Engineer: The target is a type II toxin-antitoxin system VapC family toxin from Desulfobacter: MIFLDTCALLYYAFERKQLSFTATRKIEENDGFLISSISIWEIGIKIKKGKLNIPISLQEFISKLHQVHHFYILSIDEKIWMDSLNLVWDHRDPADRVIVASAGANHMELLTSDRIILDFYFKAVW

The starting antibody Fv, numbered sequentially along each chain, is: VH: QVQLVESGPGRVKPSQTLSLTCTVSGDSVSNADDNWNWIRQPAGKELEWIGRINHRGYTLYNPSLKSRVTISVDRSKNEFSLTLNSVTAADTAVYFCGRLNIDTGLDYWGQGTLVTVSS VL: AIQMTQSPSTLSASVGDRVTITCRASQDVYKFLAWYQQKPGKAPKLLIYDADNLASGVPTRFSGSGSGTEFTLTISSLQPDDFASYYCQQSYGPITFGRGTKVEIK

Backbone model:
Amino acid sequence: MIFLDTCALLYYAFERKQLSFTATRKIEENDGFLISSISIWEIGIKIKKGKLNIPISLQEFISKLHQVHHFYILSIDEKIWMDSLNLVWDHRDPADRVIVASAGANHMELLTSDRIILDFYFKAVW
Amino acid sequence: QVQLVESGPGRVKPSQTLSLTCTVSGDSVSNADDNWNWIRQPAGKELEWIGRINHRGYTLYNPSLKSRVTISVDRSKNEFSLTLNSVTAADTAVYFCGRLNIDTGLDYWGQGTLVTVSS
Amino acid sequence: AIQMTQSPSTLSASVGDRVTITCRASQDVYKFLAWYQQKPGKAPKLLIYDADNLASGVPTRFSGSGSGTEFTLTISSLQPDDFASYYCQQSYGPITFGRGTKVEIK
């Protein structure tokens, strides 16, 4: 199982050629994927603000994700919210903090191209 | 099986540049599951992490040293290197290179090399 | 940076004693904690990874426990080879080490 951040999810879904060699291998080597439910919110907000354009509606995208074999969307409980607030990390992005706390709590590799996340989380890969 | 060996000068004058190389055998510096680290230890004092470099050449440095540190990788020689600028007596330490494996942590260390900064 | 508070700084013990060393993290580091042994003039040697997994070739008298912010290294029956310095290290974020614990002969 490998955790995806929002950008890695979008590359996997719509722009596979943008995946690094390492990211492609990690996807092929793993039997399943996890995302945080905050990635849905992050995508939705970016579409609303005109900062992201995807070729299908968000509802259609979520429907397609449920059809992917061994693809899981994790809810965020109060422990993960509190963990995200308490990270000793000066990065302020709430979505990134929730994703990194979720990956850590599950002791999982996190697929991300974000250098700020790669600099913090030991199991972040790209 | 995996072996790391530090090499470089044992003495550096104040205000000059410290340069070390770590030669890796039994593993590849291009391995995606590994990060290549420099760690130092002044005599009788604490271990201090200096920084790391991954298979893509992406670095992370200890914030207290970041302005003076460069870590690089040479894939053709299977080596990685440390450069520390503007050294002072406070930089006198044993310098170790280390492999940080994603599953087991800092599992292989070089034997260490003493670098003395003296005028 | 994630601070690691290690205690005690020095411990005097006899062969056969049960030795306990503690390490506290300034934030939740989950199970991203390792323990190292270092003898004078030598590189640190990995003892425990992921809080409680014994590294290859390490005697079973060594054990690790804990998660989150509180961690313990235990030596169940101290041997002459175990007089050394011990360090904890977190790897959830950028690597930081505890200040070390020197285990000395009583």

Analyst: All structures and binding changes here are computed predictions, not measurements.

Engineer: Would light K31E+G93S strengthen the binder's grip?

Analyst: No, the predicted grip is far weaker. In the starting design, our reference, light Lys31 only grazes target His107, and light Gly93 grazes target Phe120. The mutant cannot be placed reliably on the target. The charge reversal or the loss of glycine's flexibility could be responsible, but the pair does not separate them.

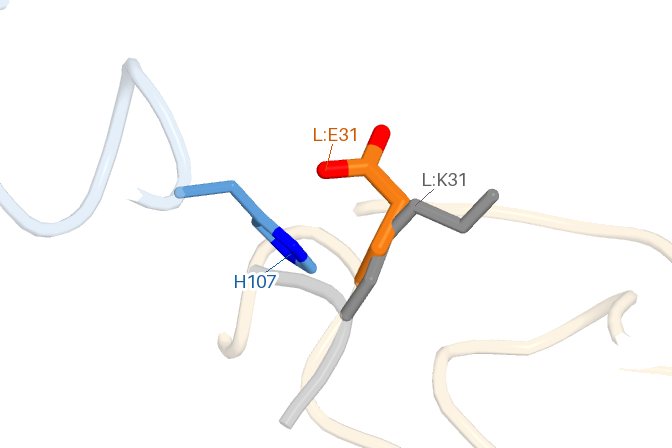
Light K31E near target His107, with the old side chain gray, the new one orange and the target blue. In every panel, a dashed line is a polar contact in that particular model; the text goes by what most predictions agree on, which may be fewer bonds.

Engineer: If light F32L were made, would it lose grip?

Analyst: Yes, its modelled grip loosens greatly. Light Phe32 in CDR-L1 lies against target Gly104, His107, Tyr121, Phe122 and Lys123, and with leucine no dependable binding arrangement emerges. This patch probably suits a broad, flat ring better than a branched side chain.

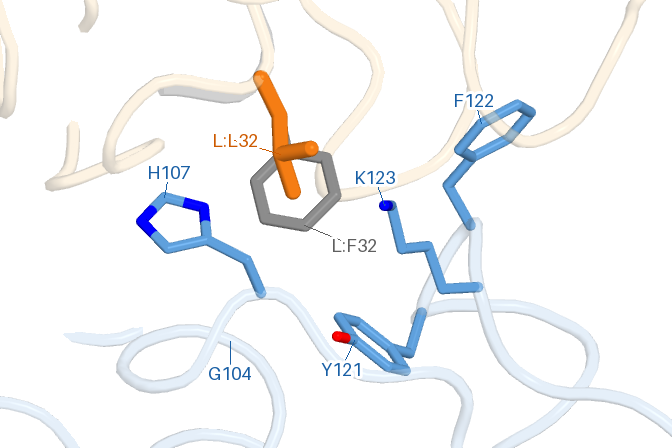
Light F32L with target Gly104, His107, Tyr121, Phe122 and Lys123.

Engineer: Does heavy N101F weaken or strengthen the grip?

Analyst: It is predicted to weaken it. Heavy Asn101 in CDR-H3 just reaches target Phe122, while phenylalanine finds no lasting partner. Heavy Trp49, Arg52 and Leu60 gain contact with target Phe122, but heavy Ala32 leaves target Thr22 and heavy Tyr58 leaves target Arg115. The added bulk seems to shift the interface without contributing to it.

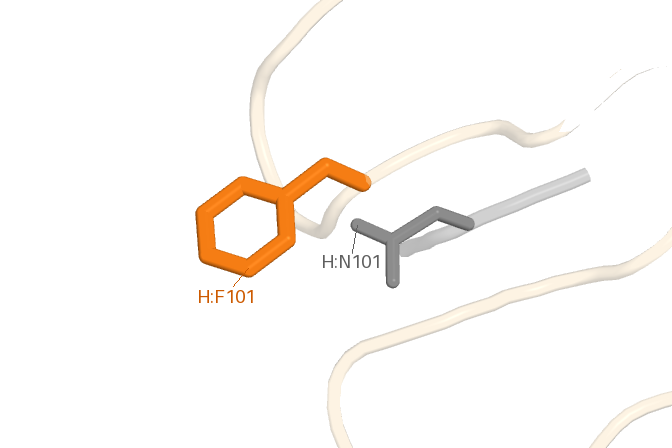
Heavy N101F, with no target residue close enough to be drawn.

Engineer: Is heavy D33Q better, worse or the same as the reference?

Analyst: Worse, by prediction. Heavy Asp33 in CDR-H1 forms a salt bridge with target Lys26 but sits near the like charge of target Glu109. Glutamine removes that repulsion and hydrogen bonds to the lysine. Among other shifts, heavy His55 loses its hydrogen bond to target Thr22, and heavy Asp103 its salt bridge to target Lys123. The longer side chain may unsettle neighbouring loops.

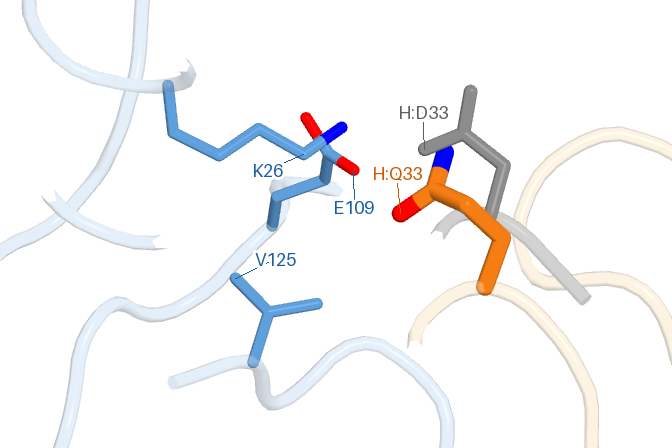
Heavy D33Q with target Lys26, Glu109 and Val125.

Engineer: Should heavy L60Y be considered a downgrade?

Analyst: No, it is a predicted upgrade and becomes the reference. Heavy Leu60 in CDR-H2 touches target Asp119, while tyrosine also reaches target Phe120, plausibly because its ring covers more surface. Heavy Arg52 moves its hydrogen bonding from the backbone of target Leu118 to that of target Asp119 and Phe120, and heavy Arg56 bonds to the backbone of target Trp126. These gains appear to outweigh lost links to target Thr22 and Lys123.

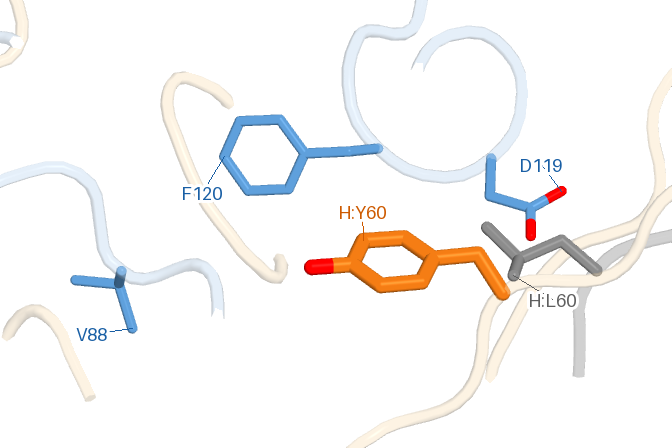
Heavy L60Y with target Val88, Asp119 and Phe120.

Engineer: Would heavy N35K strengthen the grip?

Analyst: Yes, it strengthens predicted binding and joins the reference. Heavy Asn35 in CDR-H1 hardly meets target Phe122. Lysine rests against that residue and hydrogen bonds to the backbone of target Phe122 and Ala124, while heavy Asp33 gains a salt bridge with target Arg25. Lysine's length probably brings its amino group to carbonyls that asparagine cannot reach.

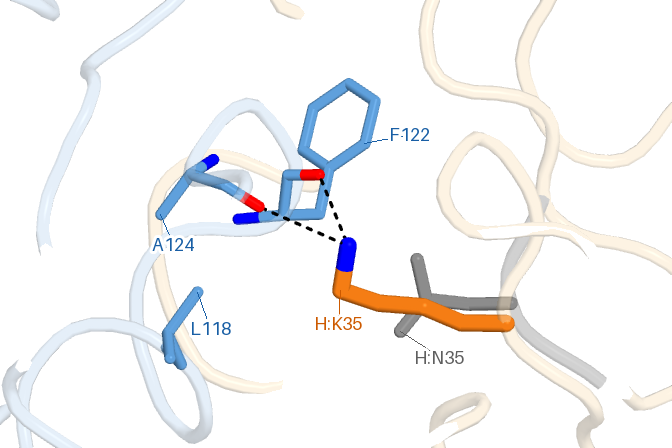
Heavy N35K with target Leu118, Phe122 and Ala124.

Engineer: Would a mutant with heavy L100F + light F32N lose grip?

Analyst: Yes, its computed grip loosens sharply. In the reference, heavy Leu100 in CDR-H3 and light Phe32 both contact target Phe122, and the light ring also covers the surrounding patch. The mutant has no trustworthy placement. Extra bulk at one site or a small polar group at the other could each do harm.

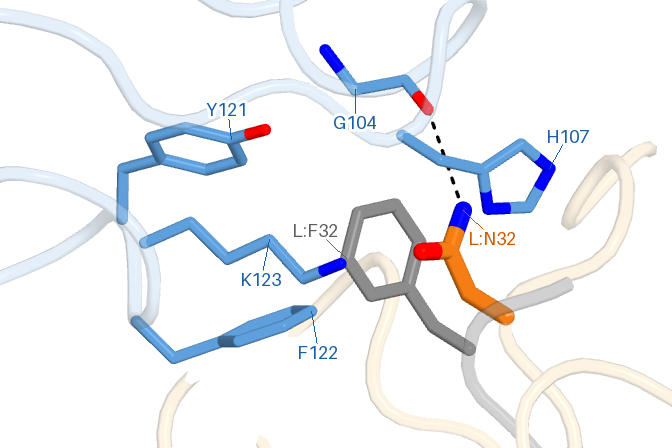
Light F32N with target Gly104, His107, Tyr121, Phe122 and Lys123.

Engineer: Does heavy Y58H + light D28S weaken or strengthen the grip?

Analyst: Neither, the predicted grip is essentially unchanged, so the reference stays. Heavy Tyr58 in CDR-H2 leans on target Arg115 and Leu118, and histidine keeps only the arginine. In CDR-L1, serine gives up light Asp28's salt bridge with target Lys79, but also its repulsion from target Asp83. Light Tyr92 gains contacts with target Val100 and Tyr121. The gains and losses may cancel.

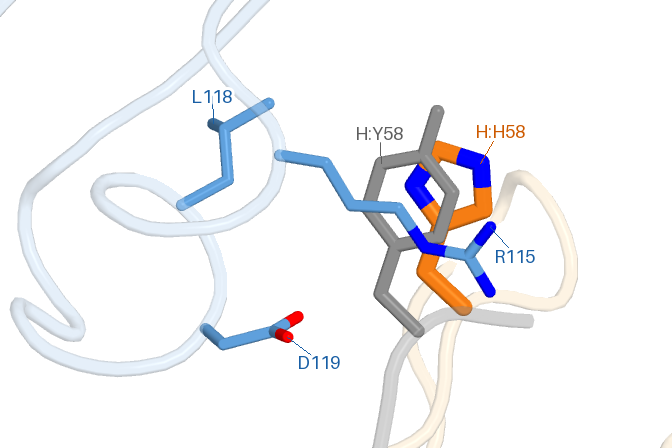
Heavy Y58H with target Arg115, Leu118 and Asp119.

Engineer: Is light S91L+Y92M better, worse or the same?

Analyst: Better in the prediction, and both CDR-L3 mutations enter the reference. Light Leu91 meets target Phe122 as serine does, but offers a larger nonpolar surface. Light Met92 contacts target Phe120, whereas tyrosine contacts target Leu87. Light Gln27 trades a bond to target Asn86 for packing against target Val88, and the heavy chain gives up some contact with target Phe120 and Phe122. A closer hydrophobic fit around those rings is plausible, though neither mutation can take the credit alone.

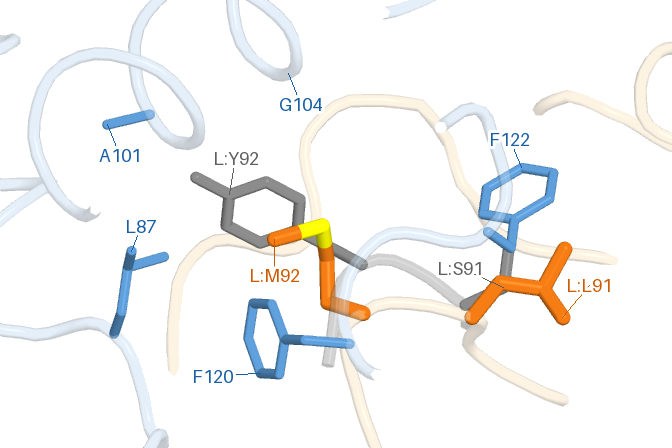
Light S91L+Y92M with target Leu87, Ala101, Gly104, Phe120 and Phe122.

Engineer: Does heavy I102L count as a downgrade?

Analyst: No, it is modelled as a lateral move and is not kept. Heavy Ile102 in CDR-H3 sits against target Glu109 and Lys123, while leucine turns to target Val125. Both keep a backbone hydrogen bond to target Lys123, which may matter more than where the side chain branches.

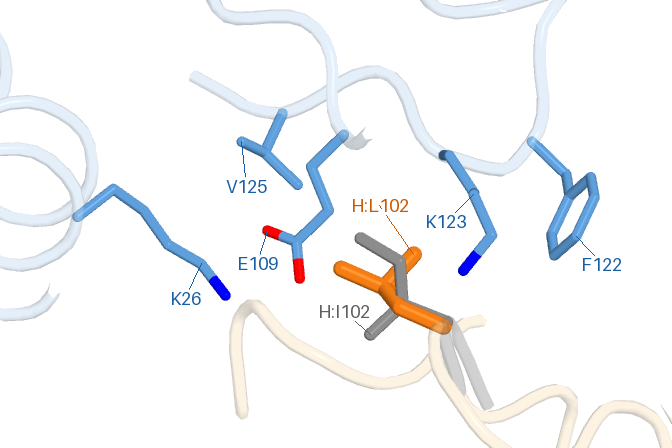
Heavy I102L with target Lys26, Glu109, Phe122, Lys123 and Val125.

Engineer: Would heavy D33N strengthen the grip?

Analyst: No, predicted binding stays roughly level, and the reference stands. Heavy Asp33's salt bridges with target Arg25 and Lys26 give way to a hydrogen bond with the lysine. Since asparagine is tolerated and glutamine is not, length seems to matter more than charge, although those mutants have different references.

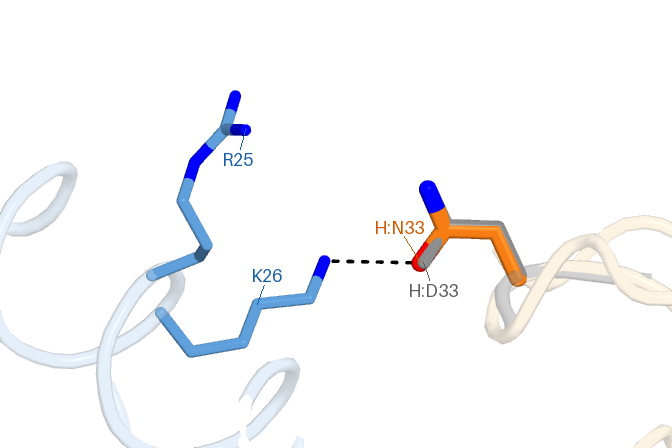
Heavy D33N with target Arg25 and Lys26.

Engineer: If light Y30R were made, would it lose grip?

Analyst: Yes, its grip is expected to loosen greatly. Light Tyr30 in CDR-L1 hydrogen bonds to target Asp83 and lies across target Asp83, Gly104 and Ala105. Arginine makes a salt bridge with the aspartate, but loses the glycine contact and approaches positively charged target Lys79. Light Phe32 also loses target Tyr121. The salt bridge apparently cannot repay the lost packing and added repulsion.

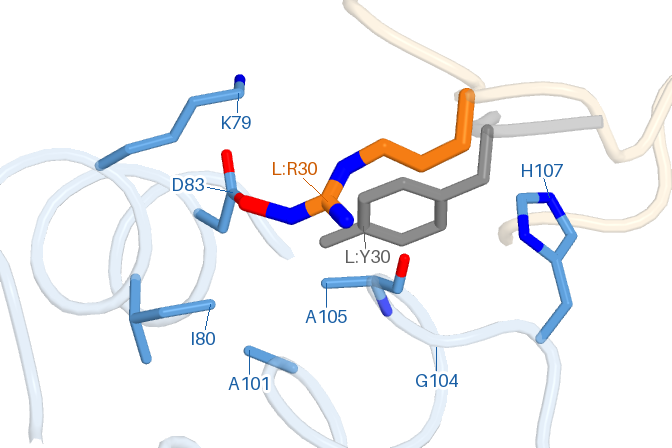
Light Y30R with target residues including Lys79, Asp83, Gly104 and Ala105.

Engineer: Does heavy Y58T weaken or strengthen the grip?

Analyst: It weakens the modelled grip. Threonine keeps heavy Tyr58's contact with target Arg115 and loses target Leu118. Histidine loses the same contact with no net penalty, so a flat ring beside the arginine may be what counts. That is tentative, because the histidine mutant carries a second mutation.

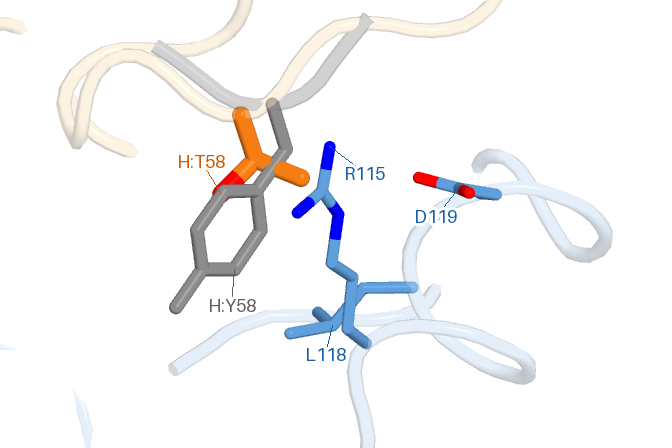
Heavy Y58T with target Arg115, Leu118 and Asp119.

Engineer: Is heavy L100F alone better, worse or the same?

Analyst: Far worse, by prediction. Leucine and phenylalanine both contact target Phe122, and the only other change removes a repulsion between heavy Asp103 and target Glu109. The contacts do not explain the drop, though the larger ring may fit poorly. This mutation could therefore account for the earlier result with light F32N.

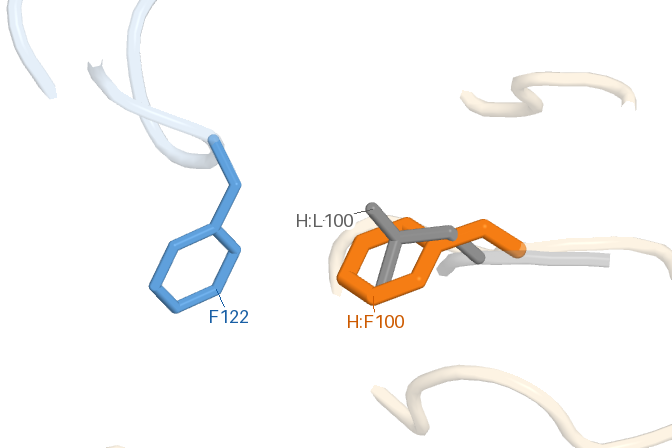
Heavy L100F with target Phe122.

Engineer: Should heavy Y60L be considered a downgrade?

Analyst: Yes, a predicted downgrade. Returning to leucine keeps target Asp119 but loses target Phe120, and light Met92 loses that ring too. Some earlier contacts return, including heavy Lys35 against target Phe122, evidently without compensating. Tyrosine is thus favored at this position in two different backgrounds.

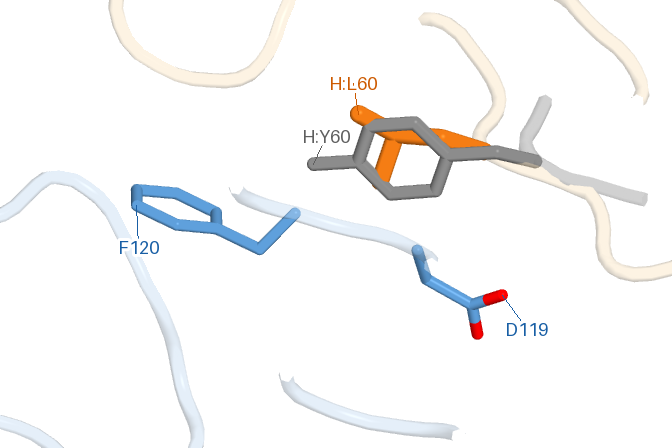
Heavy Y60L with target Asp119 and Phe120.

Engineer: Would heavy Y58W + light F32S strengthen the grip?

Analyst: No, it weakens the predicted grip. Heavy Trp58 preserves tyrosine's contacts with target Arg115 and Leu118. Light Ser32 merely brushes target Phe122 and leaves the rest of phenylalanine's patch, although light Asp50 gains a hydrogen bond to target His107. The missing light chain ring is the likelier cause, but neither mutation is isolated.

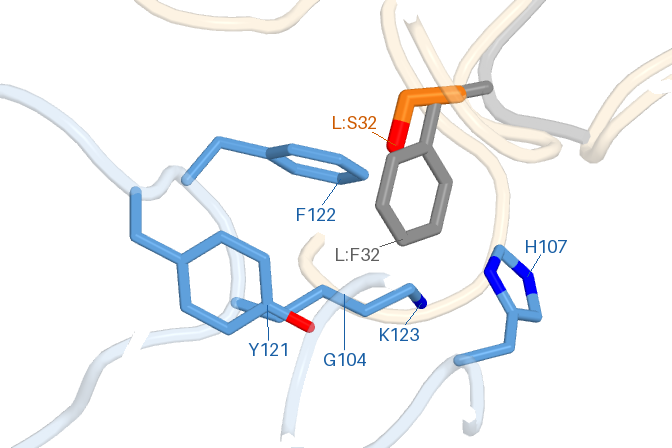
Light F32S with target Gly104, His107, Tyr121, Phe122 and Lys123.

Engineer: Which design is best overall?

Analyst: The one carrying heavy N35K+L60Y and light S91L+Y92M. It has a confidently modelled interface and is predicted to bind far better than the start: VH: QVQLVESGPGRVKPSQTLSLTCTVSGDSVSNADDKWNWIRQPAGKELEWIGRINHRGYTYYNPSLKSRVTISVDRSKNEFSLTLNSVTAADTAVYFCGRLNIDTGLDYWGQGTLVTVSS VL: AIQMTQSPSTLSASVGDRVTITCRASQDVYKFLAWYQQKPGKAPKLLIYDADNLASGVPTRFSGSGSGTEFTLTISSLQPDDFASYYCQQLMGPITFGRGTKVEIK

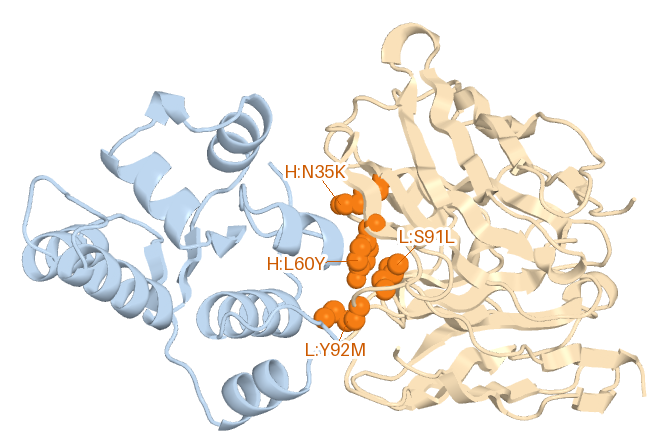
The whole final complex, with the target pale blue, the binder pale orange and side chains that differ from the start as orange spheres.

Engineer: What does this target want from a binder?

Analyst: The predictions favor close packing around target Phe120 and Phe122. On the heavy chain, that means aromatic Tyr60, aliphatic Leu100 and a long hydrogen bond donor, Lys35, reaching the target backbone. On the light chain, they favor nonpolar Leu91 and Met92 as a pair, with the rings of Tyr30 and Phe32 covering the surface around target Gly104.

Heavy position 33 appears to prefer a short polar side chain, charged or not, and heavy position 58 a ring, while heavy position 102 accepts isoleucine or leucine. The predictions argue against phenylalanine at heavy positions 100 and 101, the light K31E+G93S pair, and giving up the ring of light Tyr30 or Phe32, even where a salt bridge comes in exchange.